Designing an antibody against ribonuclease P protein

The target is the ribonuclease P protein component from Nitrosomonadales.

Target sequence: MVQTFPRRYRISRREGFSQILKTRAQTTSWFAIHWEDGKAGHARLGVTVSKRVVPTAVGRNRIKRLIREQFRAISRHGLSRDIVVRLRKQPGKTERLEAGKVLTDAFKRILAVNE

Starting antibody Fv, with its heavy chain (HC) and light chain (LC) each numbered sequentially: VH: QVQLPESGPRLVKPSETLSLTCSVSGESDPLIDYWITWIRQHPGKGLEWIGNILPDGLTQYSPSLKTRLTISIDTSKNQFYLRLNSATAADTAVYYCAREEIPNVNRPNGNKYEYVWGQGTTVTVSS VL: DIVMTQSPLSLPVTPGEPASISCRSSQSLVDNSGRNLLDWYLQKPGQSPQLLIYLASKRLSGVPDRFSGSGSGTYFTLKISRVEAEDVGVYYCMQFMQLPFTFGQGTKVEIK

Predicted structure:
């Protein structure tokens, strides 16, 4: 399996999570999305999925990948901001489309991306 | 009104585990998000941050305590736990839990979050 | 660790007079968005601490407007324009710029 999310677009857990998680968020039942202005010249993303919310490592990695893919689709034209997405609750099967839209809309607002 | 009673043994023997519970009043709004934070106050001294936890289970620990420290949650009971292994006399303190609301930009009133402390519980580590 | 140094450590006051407490950090507390990651707390006698000021200058709801916070970077001030008897206790600053989050030593304010 090929990593499609280069390190220059990632916020390491050591580097940024402690501070950004103390910021305000756009919060829904499924996600809390924290952000601050960044200095990288492009958007960066951190994703956290706890064992409590998703018990298996395979499941956590799959959800992180899906969130990263949504970010890549949107971030190319956006502001230089550091974003941390925190999974609060897994969407059920019937909720997945709405949860994906909620996440996409939040990224567009935070990165100031117009369609 | 949010209440945060702390409970647990008031006396702990050296080398044993210090275990405390913070019970949070039932919050009915699923969109409210918050940190539960553990802070202690040593006798005649100031405040020391120990660590915190989010309801989804994400934790942050003081590096000096990290090897002995576990903070956890039981969501079915709205209870948060502090566990500090290998207690010493230096762990004698008043222990507080506090609830810090994370501001949500989707809310109309952007100026406020609640920040509420429990009453505190005294733990003495002594033979 | 970021060291927080408060001054004075003891502050006797006369009711109706102003009071000022300073807090200095060993590193800048300014984040990438220009916010100062510093809070002020009051612990009244026999009580738990309570938050007064967040992000260096913002009063929590219900805190009287005689309390004000100012400062940026590494130096911060809490001012009480006219001290009242209910303002006695120990005031702490706290940084949340980096782990571990750290408090100042406290400033005990008491009626002269």
């Amino acid at each position: 399996m090929v990593q499609t999310f280069p390190r220059r677009y990632r916020i390491s857990r050591r580097e940024g999570f402690s501070q950004i998680l103390k910021t305000r968020a756009q919060t829904t039942s499924w996600f809390a999305i924290h952000w601050e202005d960044g200095k990288a010249g492009h958007a960066r993303l951190g994703v956290t999925v706890s064992k409590r919310v998703v018990p298996t490592a395979v499941g956590r990695n799959r959800i992180k990948r899906l969130i990263r893919e949504q970010f890549r689709a949107i971030s190319r034209h956006g502001l230089s901001r550091d974003i941390v997405v925190r999974l609060r609750k897994q969407p059920g099967k019937t909720e997945r489309l709405e949860a994906g839209k909620v996440l996409t809309d939040a990224f567009k607002r935070i990165l100031a991306v117009n369609e | 009104q949010v209440q945060l009673p702390e409970s647990g043994p008031r006396l702990v023997k050296p080398s044993e585990t210090l275990s405390l519970t913070c019970s949070v009043s039932g919050e009915s709004d699923p969109l409210i998000d918050y940190w539960i934070t553990w802070i202690r106050q040593h006798p005649g001294k100031g405040l020391e941050w120990i660590g915190n936890i989010l309801p989804d289970g994400l934790t942050q620990y003081s590096p000096s305590l990290k090897t002995r420290l576990t903070i956890s949650i039981d969501t079915s009971k709205n209870q948060f736990y502090l566990r500090l292994n290998s207690a010493t006399a230096a762990d004698t303190a008043v222990y507080y839990c506090a609830r810090e609301e994370i501001p949500n930009v989707n809310r109309p009133n952007g100026n406020k979050y609640e920040y509420v402390w429990g009453q505190g519980t005294t733990v003495t580590v002594s033979s | 660790d970021i060291v927080m140094t408060q001054s004075p450590l003891s502050l006797p006051v006369t009711p109706g007079e102003p009071a000022s407490i300073s807090c200095r950090s060993s590193q800048s507390l300014v984040d990438n968005s220009g916010r100062n990651l510093l809070d002020w707390y009051l612990q009244k006698p026999g009580q738990s601490p309570q938050l007064l000021i967040y992000l260096a200058s913002k009063r929590l709801s219900g805190v009287p407007d005689r309390f004000s916070g100012s400062g940026s970077g590494t130096y911060f001030t809490l001012k009480i324009s006219r001290v009242e008897a209910e303002d006695v206790g120990v005031y702490y600053c706290m940084q949340f710029m980096q782990l571990p989050f750290t408090f100042g030593q406290g400033t005990k304010v008491e009626i002269k």

Every structure and every change in binding described here is a computer prediction, with no laboratory measurement behind it.

Design 1. Problem: HC I32, in CDR-H1, only grazes the target's R88. What happens if we mutate I to T at position 32? Solution: The mutation is strongly disfavored by the calculation, and the starting design remains the baseline. The model can no longer place the antibody with confidence. So faint a contact does not explain the loss, though isoleucine may help support the loop.

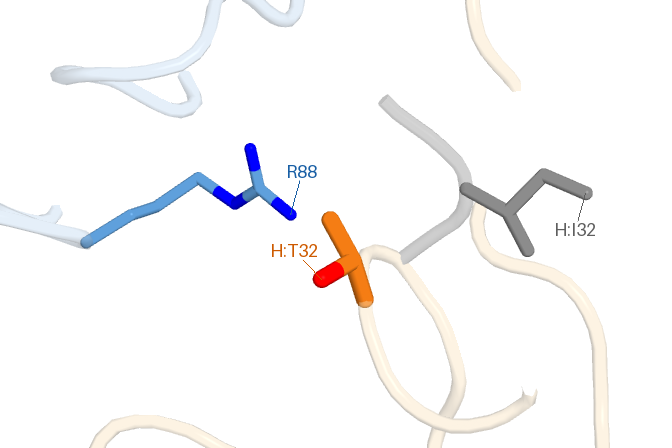
HC I to T at position 32, overlaid on the baseline pose near R88, with the old side chain gray, the new one orange and target residues blue. Each close-up shows one of several predicted models, with close polar atoms joined by dashes; the discussion ignores those that don't recur across predictions.

Design 2. Problem: HC W35 rests against the target's L21 and K22. How does W to I at position 35 fare? Solution: By the model, this design is far less likely to bind, so we keep W35. No reliable complex emerges. Isoleucine is hydrophobic too, but it probably cannot cover a leucine and the carbon chain of a lysine as the broad tryptophan ring does.

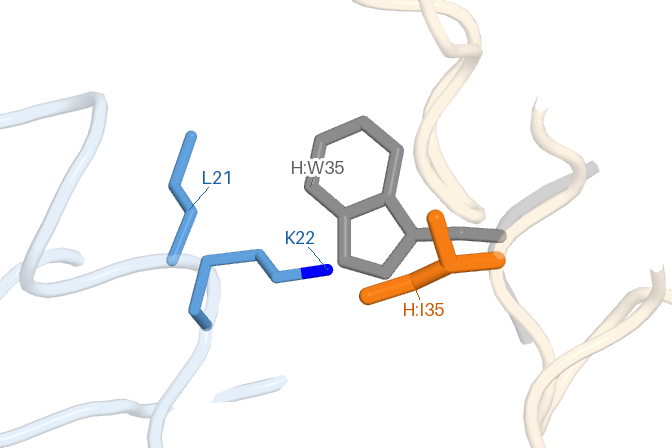
HC W to I at position 35, overlaid on the baseline pose beside the target's L21 and K22.

Design 3. Problem: HC D33 forms a salt bridge with the target's R86. What does D to R at position 33 do? Solution: It is expected to hurt badly, and the baseline stands. The predicted binding mode becomes uncertain. The likely cause is that the mutation removes the negative partner of R86 and puts a positive charge in its place.

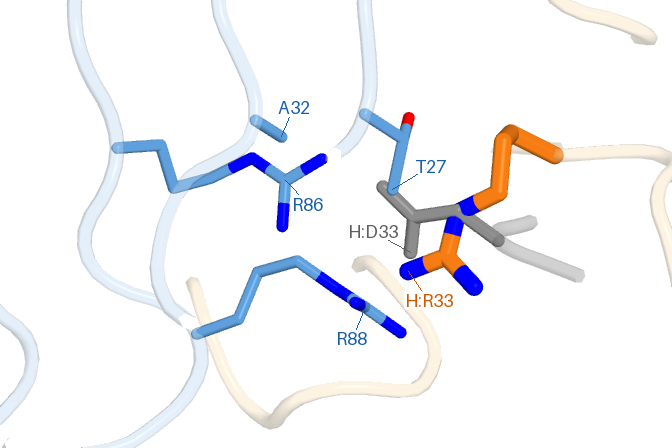
HC D to R at position 33, with the target's T27, A32, R86 and R88.

Design 4. Problem: LC N32, in CDR-L1, lies against the target's K39. What is the effect of N to D at position 32? Solution: The calculation disfavors it, so N32 stays. The aspartate keeps the packing and gains a salt bridge with K39, but it also sits near the target's D82. That repulsion may outweigh the new attraction, which is a reason to check every neighbor of an added charge.

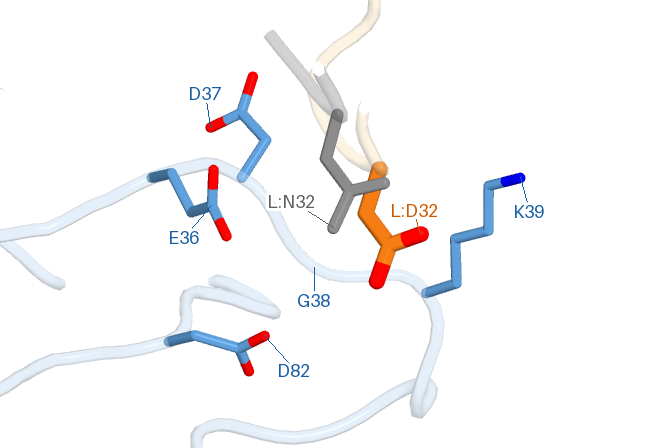
LC N to D at position 32, with target residues including K39 and D82.

Design 5. Problem: We return to HC D33 and its salt bridge with the target's R86. How does D to I at position 33 compare? Solution: This design is also much less likely to bind, by the model, and is dropped. It yields no dependable pose. Since both a neutral and a positive replacement do poorly, the aspartate's pairing with R86 seems important in itself.

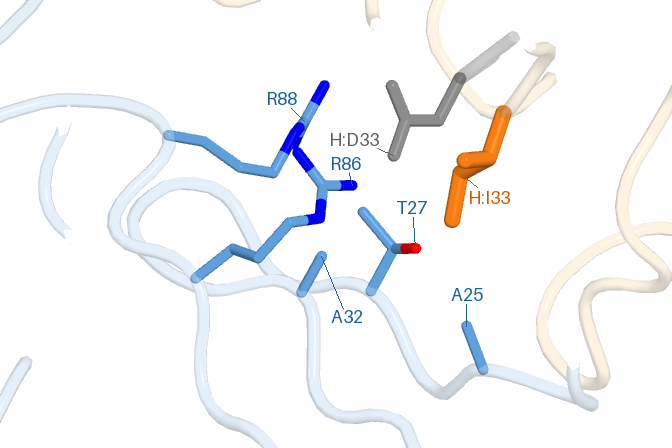
HC D to I at position 33, with target residues including R86 and R88.

Design 6. Problem: LC L99, in CDR-L3, just brushes the target's S18. What follows from L to F at position 99? Solution: The calculation comes down heavily against it, and we keep the leucine. The model fails to settle on a complex. The ring may crowd neighboring residues, but the original contact is too light to tell us.

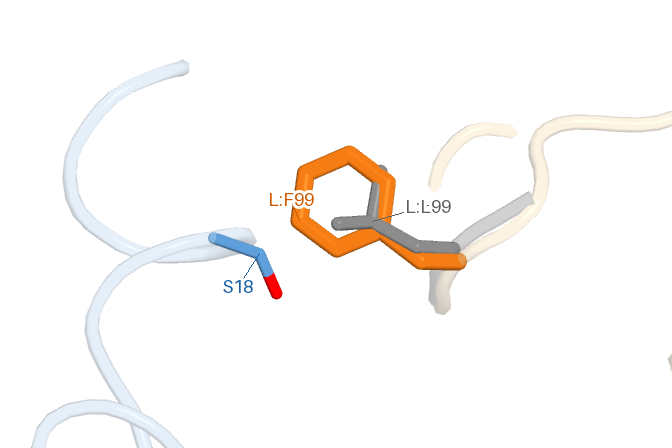
LC L to F at position 99, overlaid on the baseline pose near the target's S18.

Design 7. Problem: LC F96 packs against the target's K22. What if we mutate F to Y at position 96? Solution: Predicted binding is about the same, and the baseline keeps F96. The tyrosine makes no consistent contact with the target, which suggests that this ring's contact with K22 is a minor part of the interface.

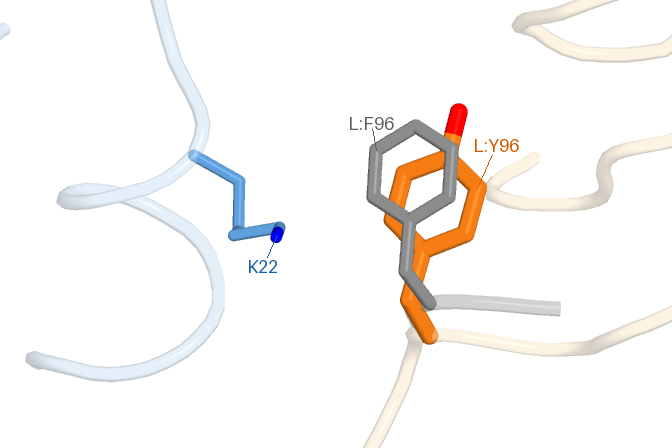
LC F to Y at position 96, with the target's K22.

Design 8. Problem: HC L31, in CDR-H1, sits against the target's T28 and S29. How does the model respond to L to F at position 31? Solution: The mutation is expected to hurt a great deal and is set aside. The antibody's placement becomes unreliable. A bulky, rigid ring is plausibly a poor fit beside these small polar residues.

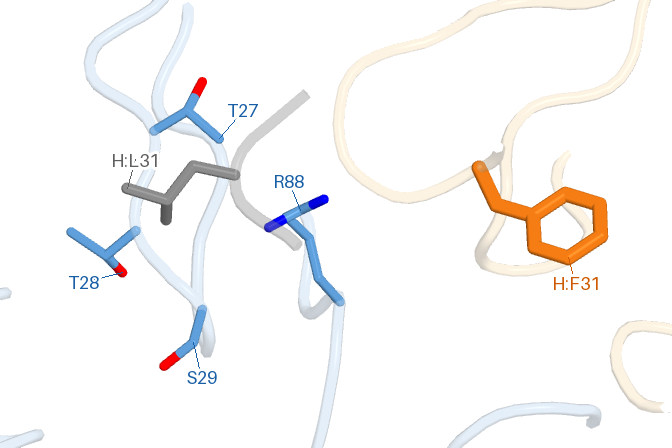
HC L to F at position 31, overlaid on the baseline pose with the target's T27, T28, S29 and R88.

Design 9. Problem: HC G57, in CDR-H2, makes only glancing contact with the target's S50 and R52. What does G to V at position 57 bring? Solution: By the model, binding becomes far less likely, so the glycine remains. There is no convincing pose to inspect. Glycine allows backbone angles that valine resists, so the mutation may distort the loop, or there may simply be no room for a side chain.

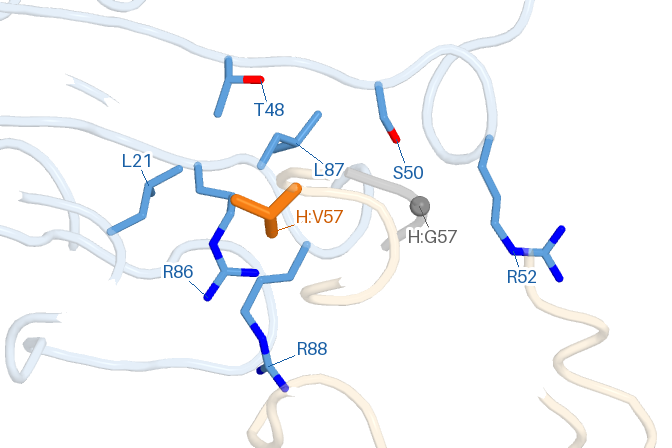
HC G to V at position 57, overlaid on the baseline pose with target residues including S50 and R52.

Design 10. Problem: HC L54 leans on the target's R86. What is the result of L to Y at position 54? Solution: It is sharply disfavored by the calculation, and our baseline is still the starting design. The model gives no trustworthy arrangement of the complex. The larger ring could disturb R86 and its salt bridges to HC D33 and D56.

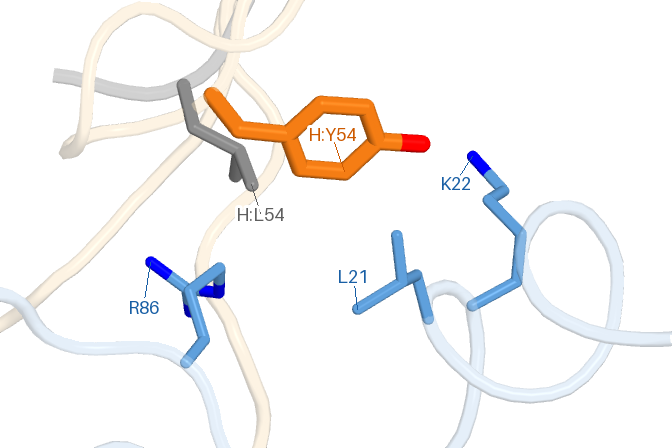
HC L to Y at position 54, overlaid on the baseline pose with the target's L21, K22 and R86.

Design 11. Problem: HC L31 still contacts the target's T28 and S29. What about L to E at position 31? Solution: The calculation favors this design, and it becomes the baseline. E31 packs against S29 and hydrogen bonds to its backbone, while LC S33 picks up a contact with the target's D37. A flexible, acidic side chain probably suits this polar spot near R88 better than leucine or phenylalanine does.

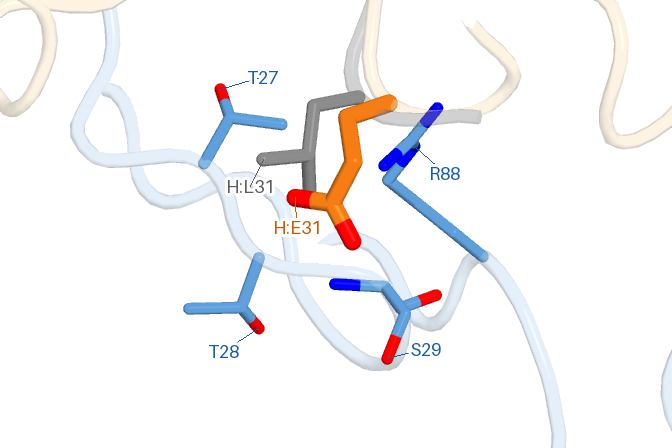
HC L to E at position 31, with the target's T27, T28, S29 and R88.

Design 12. Problem: HC D56 forms a salt bridge with the target's R86, and its backbone hydrogen bonds to the target's S50. What happens with D to K at position 56? Solution: A large drop in binding is predicted, so the baseline stays at design 11. Both interactions vanish, and the lysine lies against the target's R88, positive beside positive. HC E31 also loses its hold on S29, and HC D33 its packing with R88. These arginines appear to need an acidic partner here.

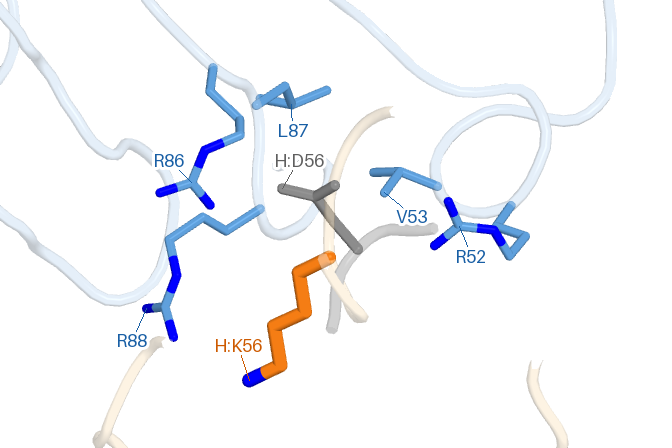
HC D to K at position 56, with target residues including R52, R86 and R88.

Design 13. Problem: Starting again from HC D56, with its links to the target's R86 and S50, how does D to E at position 56 fare? Solution: It is expected to help, and we carry it forward. E56 preserves both interactions. Elsewhere, HC N106 trades packing on the target's Q26 for a hydrogen bond to the T27 backbone, HC E31 loses its hydrogen bond to S29, and HC I102 slips off the target's H34. These shifts do not clearly explain the gain, though the longer acid may reach R86 more comfortably.

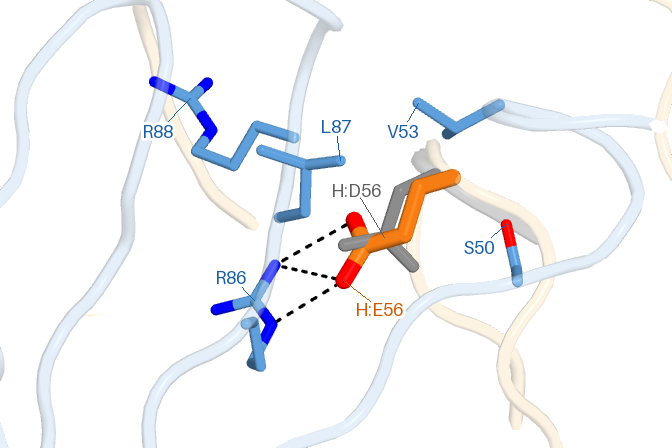
HC D to E at position 56, with target residues including S50, R86 and R88.

Design 14. Problem: HC Q60 skims the target's F17, S18 and L21, LC D31 sits near the target's like-charged E36, and LC F101 rests on the target's K22. What if we combine HC Q to F at position 60, LC D to T at position 31 and LC F to E at position 101? Solution: The combination is more likely to bind, by the model, and all three mutations enter the baseline. F60 packs against S18 and L21, T31 touches and hydrogen bonds to E36, and E101 forms a salt bridge with K22. Among other shifts, HC I102 regains H34, HC L58 loses L21, and LC S33 moves its hydrogen bond from the target's D37 to E36. Added packing, relieved repulsion and a new charge pair could each contribute, but we cannot separate their effects.

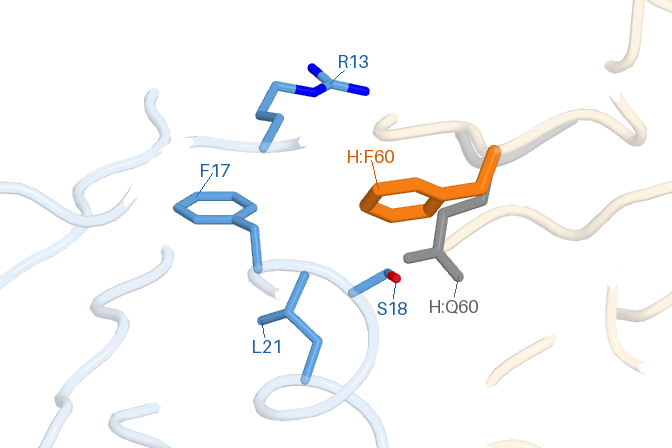
HC Q to F at position 60, with the target's R13, F17, S18 and L21.

Design 15. Problem: In the baseline, HC E31 holds the target's R88 through a salt bridge and a backbone hydrogen bond. In CDR-H3, P103 contacts the target's R24 and pairs backbones with A25, while N104 touches the target's T27 and hydrogen bonds to its backbone. What comes of three HC mutations together, E to Q at position 31, P to W at position 103 and N to F at position 104? Solution: The set is disfavored by the calculation, and none is kept. Q31 retains the backbone hydrogen bond but loses the salt bridge. W103 makes the same contacts as proline, and F104 packs on A25 and T27 without the hydrogen bond. HC V105 also loses contact with the target's W35. The lost polar interactions are a plausible cause, although no single mutation can be blamed.

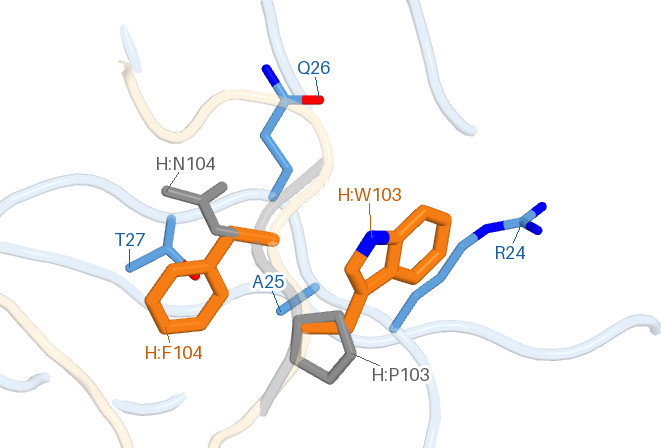
HC P to W at position 103 and N to F at position 104, with the target's R24, A25, Q26 and T27.

Design 16. Problem: LC T31 packs against the target's E36 and hydrogen bonds to it. What does T to V at position 31 change? Solution: The model sees little difference, so T31 stays. Valine keeps the packing without the hydrogen bond, and the backbone of LC S33 gains a hydrogen bond to E36. The threonine hydroxyl therefore looks dispensable, with either small neutral residue serving.

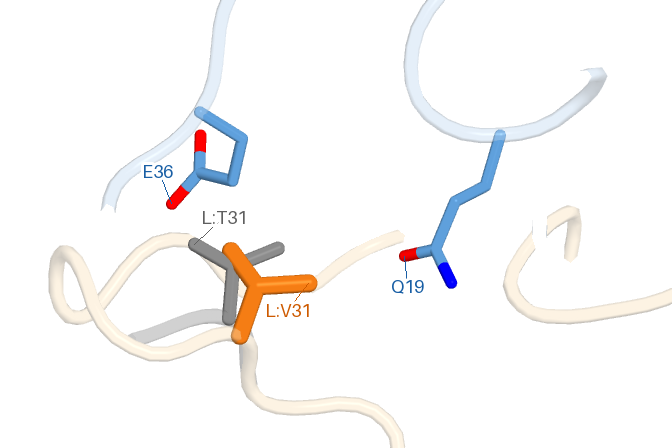
LC T to V at position 31, with the target's Q19 and E36.

The best overall is design 14, which has a confidently modelled interface and is predicted to be far more likely to bind than the start. It carries E31, E56 and F60 on the HC, and T31 and E101 on the LC.

Final sequence: VH: QVQLPESGPRLVKPSETLSLTCSVSGESDPEIDYWITWIRQHPGKGLEWIGNILPEGLTFYSPSLKTRLTISIDTSKNQFYLRLNSATAADTAVYYCAREEIPNVNRPNGNKYEYVWGQGTTVTVSS VL: DIVMTQSPLSLPVTPGEPASISCRSSQSLVTNSGRNLLDWYLQKPGQSPQLLIYLASKRLSGVPDRFSGSGSGTYFTLKISRVEAEDVGVYYCMQFMQLPETFGQGTKVEIK

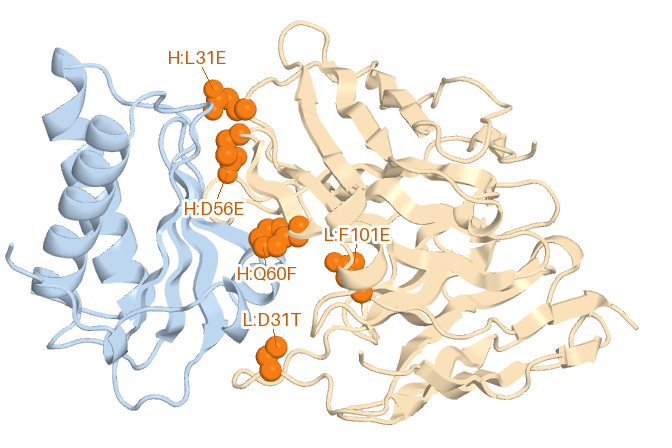
The final complex, with the target pale blue, the antibody pale orange and the side chains that differ from the start as orange spheres.

For this target, the predictions favor acidic side chains facing the arginines: HC D33 and E56 at R86, and HC E31 at R88. They also favor keeping HC W35 against the target's L21 and K22. In the best model, HC F60 adds packing on L21, while HC E100 and LC E101 pair with K22, though none of these three is tested alone. HC residues 103 to 105 follow the target's strand from R24 to T27, held by hydrogen bonds to its backbone, and LC 31 takes a small neutral residue beside the target's E36.

The predictions argue against positive charge at HC 33 or 56, a hydrophobic replacement for HC D33, and an aspartate at LC 32 near the target's D82. They also disfavor the aromatic rings tried at HC 31, HC 54 and LC 99. HC I32 and G57 are best left alone in these models, even though they hardly contact the target.